# Reading an antibody interface, side chain by side chain

The target is the putative pterin-4-alpha-carbinolamine dehydratase of Dinoroseobacter shibae.

Target sequence: MAQKLDDSTRDEHLAPLMRAGWEMVEGRDAIKKTFVFGDFTEAFAFMTGTALWAEKWDHHPEWSNVYKTVEVTLTTHDVGGLSELDIKLASKMDNLA

Starting antibody Fv, numbered sequentially along each chain: VH: QITLKESGPTLVKPTQTLTLTCTFSGFSDSSSVADASWIRQPPGKALEWLALINGKDEKFNNPSLKSRLTVTKDTSKNQVVLTMTNMDPVDTATYYCARERIYDGFDYWGQGTLVTVSS VL: DIQMTQSPSSLSTSVGDRVTITCRASQGILSNLAWYQQKPGKAPKLLIYEASTLASGVASRFSGSGSGTDFTFTISSLQPEDVATYFCQQDAFFSLTFGQGTKLEIK

Predicted starting complex, target first:
């Protein structure tokens, strides 16, 4: 069950993701990060590993892949912004990369 | 397998600048030094986080030590370097480098190097 | 800064006993808490992350629970090799902070 991040503490709770290289999307309550790998196979393996967790948690990224680069945006449509699921998936993606 | 090793002087005089190097080895191309931290522990005391440099070369320092700390990364050598200015006897500690898995804790640590600050 | 307060600061108990250590955060940290074991002269070893997830290769007698501000670390049956200092650490905010440690001994 997803809940929108509490406005009073959200920036503080997102800070570890900012340390890891995530950024806010301009004009949208979403976070983004670009992942660059050594080749396409590594990029695809990353996406495949992520897909397993995305399906397990029923929470899927907005993402694209060109060659060794994967561009990721995370947000939770049901709550109109960032939720704990976005934090959770972002963390998993960093640890898979 | 991933290993981390701290290197640098073990004895420093007050007011001198400490430079420590953390060398990463045994990791894949894509997962190298994405996030690296320096952590210290005075003898018999708690761990204190000092600084982090991330995969985008952004630097984050402990606010209480911010003006004294510089962290840099040399990806070609798989090294992260900590520089700490104006050393004082209270800075005597074991200095560790560690790899952070964000929200998953520090899963890889170096063995640590004891730095003694005395005249 | 988020302060992490552990209790007790030291503990002496017998092999086979259940050990409980608590950690309190000065502000809510969700479940973003890790537990470490440190033996003399060694680097810390990660035991538990995200409050309750056991790290790879860690014995099942170790467990953690809690969320928000109050967290508990448990050893279900103390073994001789568990003599160490245990630390909690929060990773919910910009600065990372560690608890002051709990020294565990066998009497």
């Amino acid at each position: 069950m997803a809940q929108k991040l509490d406005d009073s503490t959200r920036d503080e709770h997102l800070a570890p993701l900012m340390r890891a290289g995530w950024e806010m999307v301009e004009g949208r309550d979403a976070i983004k990060k670009t992942f660059v790998f050594g080749d396409f196979t590594e990029a695809f393996a990353f996406m495949t590993g992520t897909a397993l967790w995305a399906e397990k948690w029923d929470h899927h990224p907005e993402w694209s892949n060109v060659y060794k680069t994967v561009e990721v945006t995370l947000t939770t449509h049901d709550v109109g912004g960032l939720s704990e699921l976005d934090i959770k998936l972002a963390s998993k993606m960093d640890n898979l990369a | 397998q991933i290993t981390l090793k701290e290197s640098g002087p073990t004895l420093v005089k007050p007011t001198q600048t400490l430079t420590l190097t953390c060398t990463f080895s045994g990791f894949s191309d894509s997962s190298s030094v994405a996030d690296a931290s320096w952590i210290r522990q005075p003898p018999g005391k708690a761990l204190e986080w000092l600084a982090l440099i991330n995969g985008k070369d952004e630097k984050f320092n402990n606010p209480s030590l911010k003006s004294r700390l510089t962290v840099t990364k040399d990806t070609s050598k798989n090294q992260v370097v900590l520089t700490m200015t104006n050393m004082d006897p209270v800075d005597t500690a074991t200095y560790y480098c560690a790899r952070e898995r964000i929200y998953d804790g520090f899963d890889y640590w170096g063995q640590g190097t004891l730095v003694t600050v005395s005249s | 800064d988020i302060q992490m307060t552990q209790s007790p600061s030291s503990l002496s108990t017998s092999v086979g006993d259940r050990v409980t250590i608590t950690c309190r955060a000065s502000q809510g940290i969700l479940s973003n808490l890790a537990w470490y074991q440190q033996k003399p002269g060694k680097a810390p070893k990660l035991l538990i992350y995200e409050a309750s997830t056991l790290a790879s290769g860690v014995a099942s007698r170790f467990s953690g629970s809690g969320s928000g501000t109050d967290f508990t670390f448990t050893i279900s049956s103390l073994q001789p090799e568990d003599v160490a200092t245990y630390f909690c650490q929060q990773d919910a905010f910009f600065s990372l902070t560690f608890g002051q440690g709990t020294k565990l001994e066998i009497k």

All structures and binding effects here are model predictions, so experiments might show something different.

## Around target Glu12, Arg19 and Asn95

What happens with light-chain Gly28 to Ser and Phe93 to Val? Gly28 grazes target His13, while Phe93 rests against target Glu12 and His13 and hydrogen-bonds through its backbone to Arg19.

Prediction: Computed binding goes down, so the starting design stays. No reliable pose emerges to explain why.

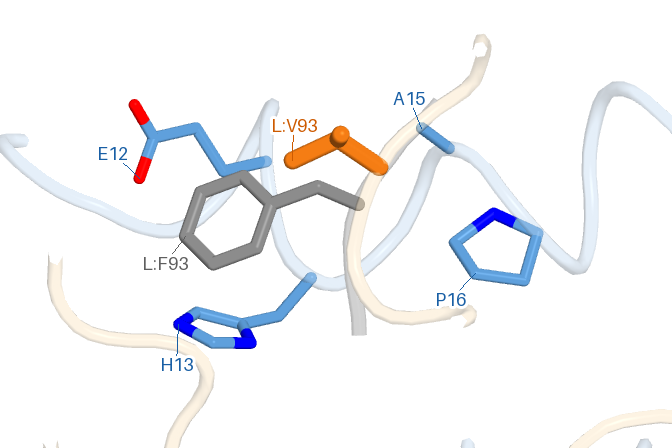
Light-chain Phe93 to Val, old side chain gray and new orange, with target Glu12, His13, Ala15 and Pro16 in blue. In every panel, a dashed line is a polar contact in that particular model; the text follows the consensus of the predictions, so the two can differ.

Heavy-chain Asn54 hydrogen-bonds to the backbone of target Arg19, and light-chain Ala92 brushes target Glu12, His13 and Pro16. How do Asn54 to Tyr and Ala92 to Asp fare?

Prediction: The pair scores below the start. Its pose is uncertain, though ring crowding or repulsion from target Glu12 could contribute.

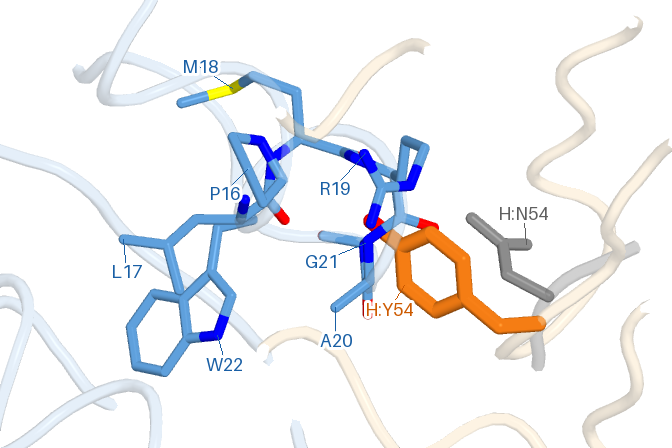
Heavy-chain Asn54 to Tyr, overlaid on the earlier pose near target Arg19 and Ala20.

Heavy-chain Asp104 hydrogen-bonds to target Asn95. What does Asp104 to Asn do?

Prediction: Computed binding goes up, making this the best design so far. Asn104 only skims target Asn95, so shedding the charge may matter more than keeping the bond.

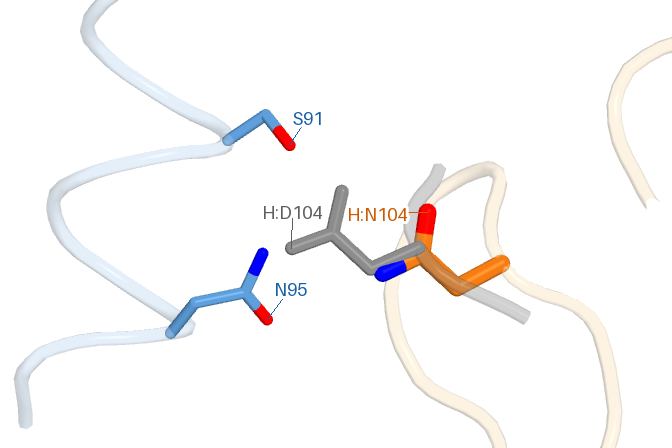
Heavy-chain Asp104 to Asn beside target Ser91 and Asn95.

What about heavy-chain Lys56 to His with light-chain Leu30 to Trp? The lysine forms a salt bridge with target Glu23 and bonds to the Gly21 backbone; the leucine lies against target Thr9, Glu12 and His13.

Prediction: A large predicted loss follows. No dependable pose results, but a lost charge pair and an oversized ring are plausible causes.

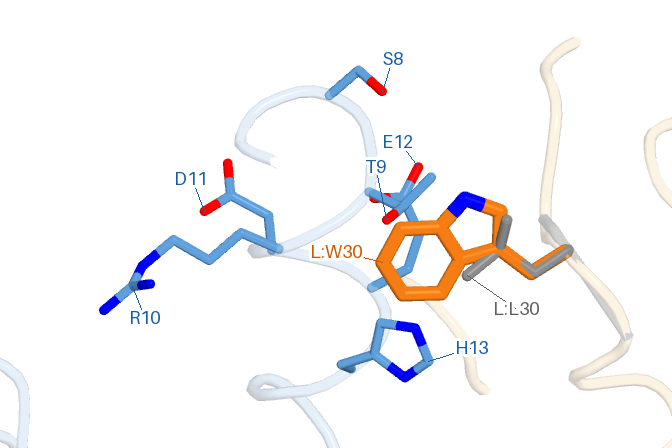
Light-chain Leu30 to Trp, overlaid on the earlier pose near target Thr9, Glu12 and His13.

Heavy-chain Ser32 has no lasting target contact, while light-chain Phe93 meets target Glu12 and Arg19. Where do Ser32 to Arg and Phe93 to Ser lead?

Prediction: This design far outperforms the best design so far in silico, and both mutations carry forward. Arg32 just reaches target Ala97, Ser93 keeps the backbone bond to target Arg19, and light-chain Asn32 gains a hydrogen bond to the target's Glu12 backbone. Removing the ring may let the light chain settle, though either mutation could be responsible.

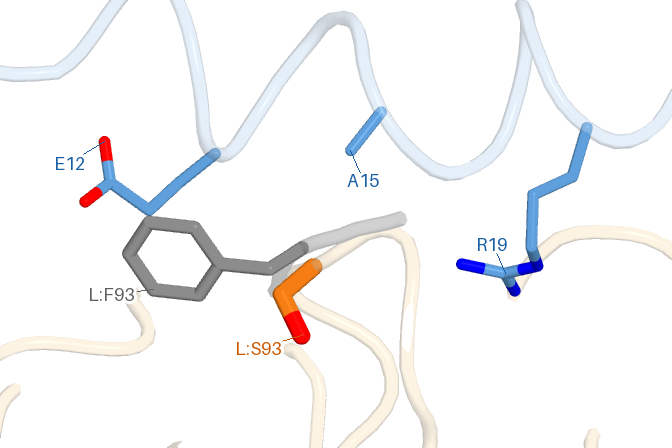
Light-chain Phe93 to Ser with target Glu12, Ala15 and Arg19.

How does the complex take heavy-chain Glu58 to Leu and Arg101 to Ser? Glu58 grazes target Met18 and Gly21; Arg101 leans on target Asn95 and bonds to its backbone.

Prediction: Computed binding goes down sharply. Losing the arginine's reach may be costly, but there is no trustworthy pose to check.

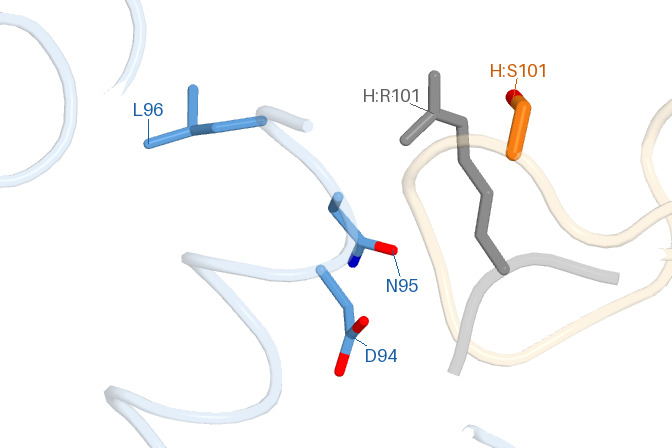
Heavy-chain Arg101 to Ser, overlaid on the earlier pose near target Asp94, Asn95 and Leu96.

Heavy-chain Asn104 skims target Asn95, and light-chain Ala92 sits against target Glu12. What follows from Asn104 to Phe and Ala92 to Gly?

Prediction: The pair is predicted to destabilize the complex greatly. Phe104 lies on target Asn95, but heavy-chain Ile102 loses target Leu17, and heavy-chain Tyr103 loses target His13 and Ile87. The ring may displace its loop, while glycine, now only brushing the target, may loosen its own.

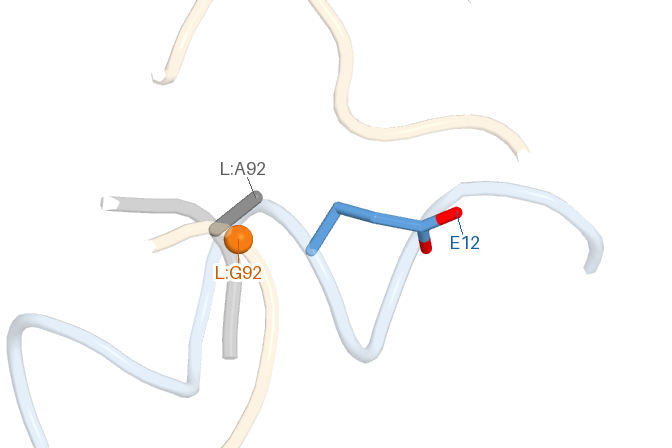
Light-chain Ala92 to Gly beside target Glu12.

And light-chain Leu30 to His with Ser93 to Asp? Leu30 covers target Thr9, Glu12 and His13, and the Ser93 backbone bonds to target Arg19.

Prediction: The design scores far below the best design so far. Those contacts persist, and His30 even adds hydrogen bonds to target Glu12 and His13, so contacts do not explain the loss. Burying histidine or bringing an acid near Glu12 might.

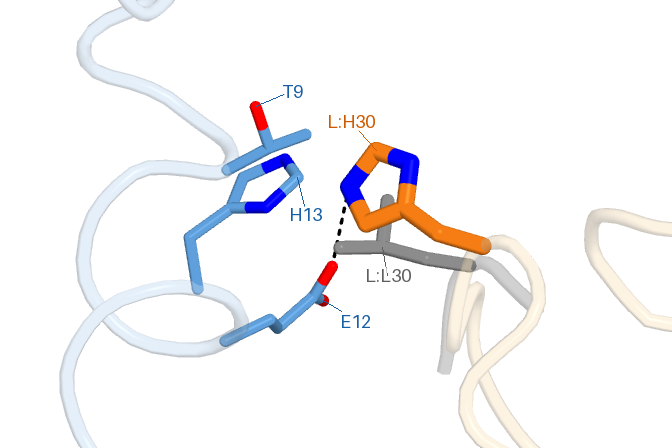
Light-chain Leu30 to His against target Thr9, Glu12 and His13.

## The target's helices and their rim

Heavy-chain Tyr103 nestles among target Pro16, Leu17, Ile87 and Ser91 and bonds to the His13 backbone. Light-chain Phe94 touches target Ala15, Met18 and Arg19. What comes of Tyr103 to Phe and Phe94 to Leu?

Prediction: They are predicted to stabilize the complex, and both are kept. Phe103 retains target Pro16, Ile87 and Ser91, Leu94 retains target Ala15, and heavy-chain Leu52 now meets target Arg19. The largely nonpolar patch apparently does not need tyrosine's hydroxyl.

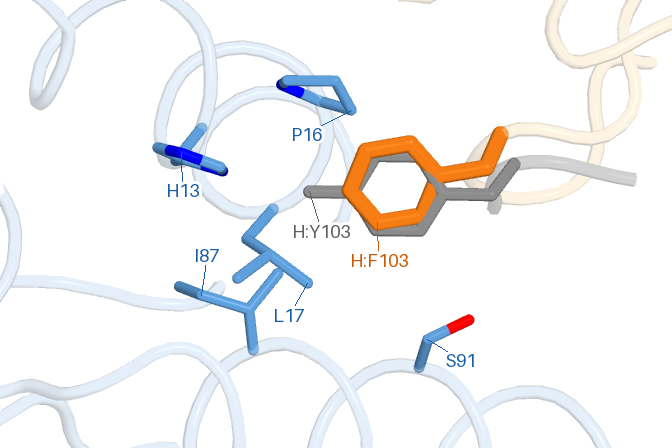
Heavy-chain Tyr103 to Phe among target His13, Pro16, Leu17, Ile87 and Ser91.

What should we expect from heavy-chain Phe60 to Ser and light-chain Gly28 to Leu? The ring presses on target Arg19, and the glycine grazes target Glu12.

Prediction: The predicted loss is large. Ser60 loses hold of the target, Leu28 makes only glancing contact, and heavy-chain Glu58 sits near the like-charged target Glu23. Uncovering the arginine is a likely cost.

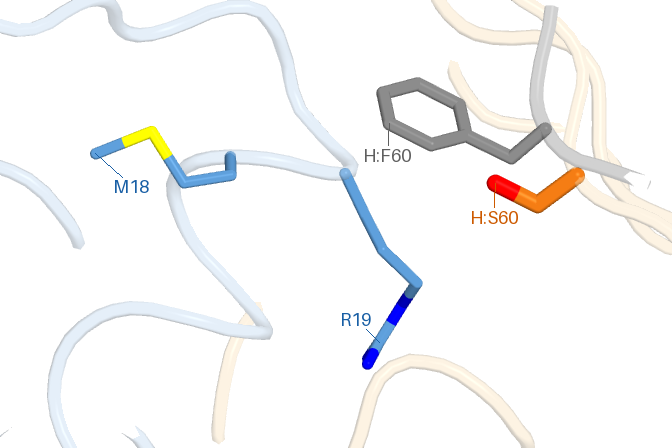
Heavy-chain Phe60 to Ser beside target Met18 and Arg19.

Heavy-chain Ser30 now has no consistent partner, and light-chain Gly28 still grazes target Glu12. How do Ser30 to Trp and Gly28 to Tyr compare?

Prediction: The design underperforms in silico. Trp30 finds no regular contact and Tyr28 rests on target Thr9, which leaves the decline unexplained.

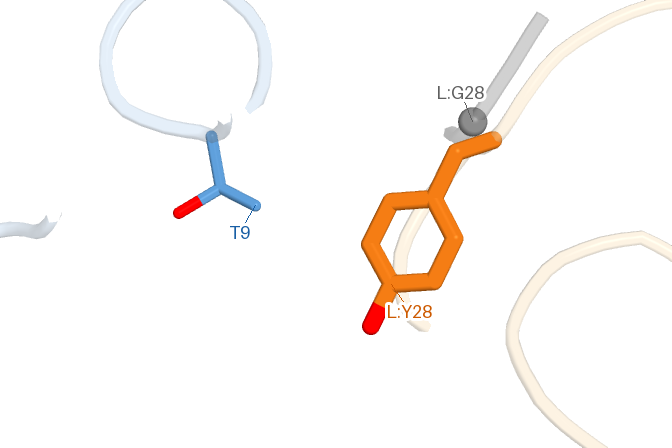
Light-chain Gly28 to Tyr near target Thr9.

What of heavy-chain Glu58 to Asn, where the acid lightly touches target Met18 and Gly21?

Prediction: Computed binding is about level, and Glu58 stays. Asn58 brushes target Gly21, while heavy-chain Lys56 loses its bond to that backbone, suggesting the bond is dispensable.

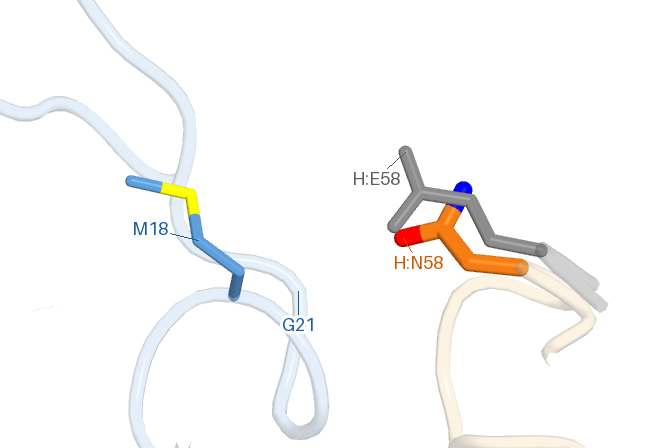
Heavy-chain Glu58 to Asn near target Met18 and Gly21.

Heavy-chain Ile102 contacts target Pro16, Leu17, Ala20, Ser91 and Asp94, and heavy-chain Asn104 skims target Asn95. Which way do Ile102 to Thr and Asn104 to Ile move things?

Prediction: A predicted gain makes this the best design so far. Thr102 hydrogen-bonds to target Asp94 and, through its backbone, to Asn95. Heavy-chain Arg101 adds a bond to target Asn95, which Ile104 only grazes. This polar network may outweigh the lost nonpolar contact, though neither mutation is tested alone.

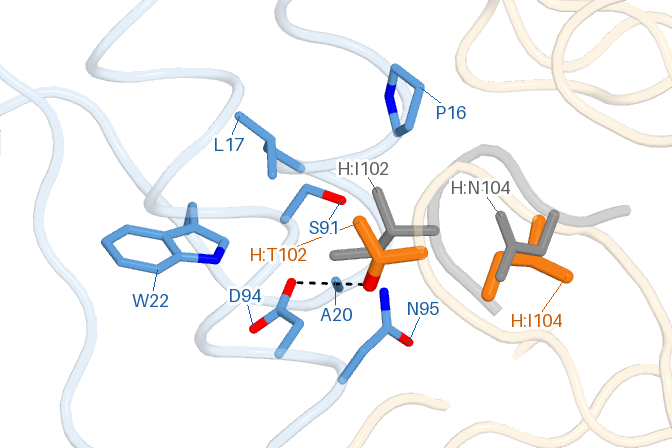
Heavy-chain Ile102 to Thr and Asn104 to Ile, with target Pro16, Ala20, Ser91, Asp94 and Asn95.

What do heavy-chain Asp29 to Leu and light-chain Asp91 to Leu bring? Asp29 has no settled target contact, whereas Asp91 forms a salt bridge with target Arg19.

Prediction: Little changes in silico, and neither is adopted. Leu91 brushes target Pro16, and the backbone bond to target Arg19 passes from light-chain Ser93 to Leu94. The salt bridge may only just repay the cost of burying its charge.

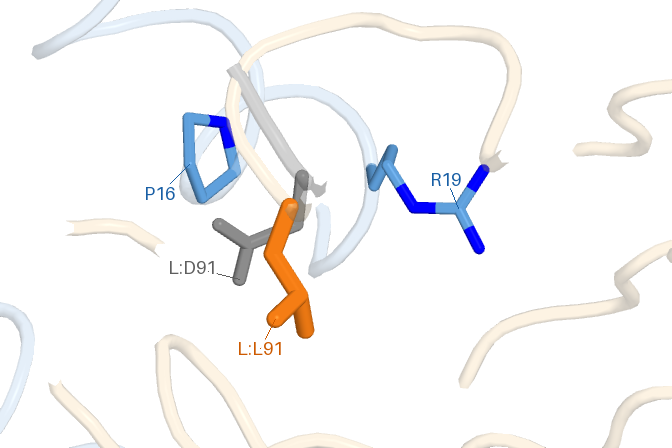
Light-chain Asp91 to Leu beside target Pro16 and Arg19.

Heavy-chain Arg32 now bonds to the backbone of target Ala97, and light-chain Ala92 touches target Glu12. What happens with Arg32 to Ser and Ala92 to Ser?

Prediction: The design roughly ties the best design so far, which stands. Ser92 still touches target Glu12, Ser32 loses contact, and heavy-chain Ser31 meets target Phe37. The arginine seems inessential here.

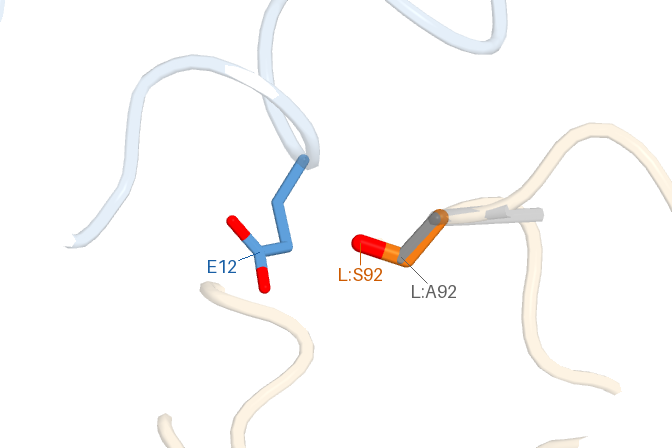
Light-chain Ala92 to Ser beside target Glu12.

## The whole interface

The overall best design carries heavy-chain Arg32, Thr102, Phe103 and Ile104 with light-chain Ser93 and Leu94. It far outperforms the start in silico, with a confidently predicted interface.

Final sequence: VH: QITLKESGPTLVKPTQTLTLTCTFSGFSDSSRVADASWIRQPPGKALEWLALINGKDEKFNNPSLKSRLTVTKDTSKNQVVLTMTNMDPVDTATYYCARERTFIGFDYWGQGTLVTVSS VL: DIQMTQSPSSLSTSVGDRVTITCRASQGILSNLAWYQQKPGKAPKLLIYEASTLASGVASRFSGSGSGTDFTFTISSLQPEDVATYFCQQDASLSLTFGQGTKLEIK

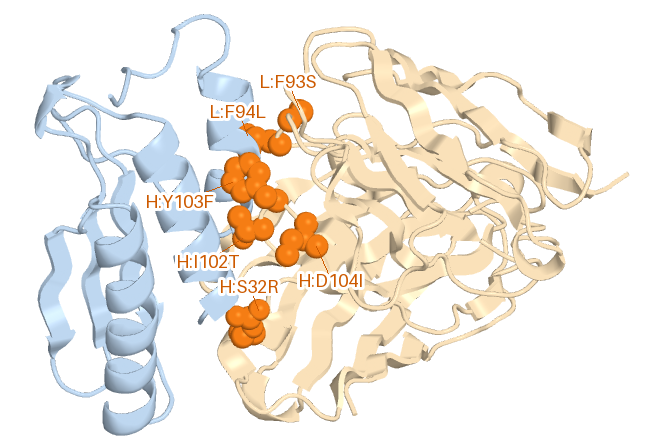
The final complex, target pale blue and binder pale orange, with side chains that differ from the start as orange spheres.

The predictions favor surrounding target Arg19 with an aromatic ring at heavy-chain 60 and a compact hydrogen-bonding residue at heavy-chain 54. Heavy-chain Glu100, never varied, supplies a salt bridge, while the one from light-chain Asp91 appears replaceable. They also favor heavy-chain Phe103 on the nonpolar patch around target Pro16 and Ile87, polar heavy-chain Arg101 and Thr102 at target Asp94 and Asn95, and a positive heavy-chain Lys56 opposite target Glu23. Heavy-chain 104 does best uncharged and nonaromatic.

Near target Glu12, the preferred light-chain residues are leucine at 30, alanine or serine at 92, and serine at 93. Although the evidence comes from paired mutations, the predictions argue against new acids at light-chain 92 or 93, rings at light-chain 30, and replacing light-chain Gly28.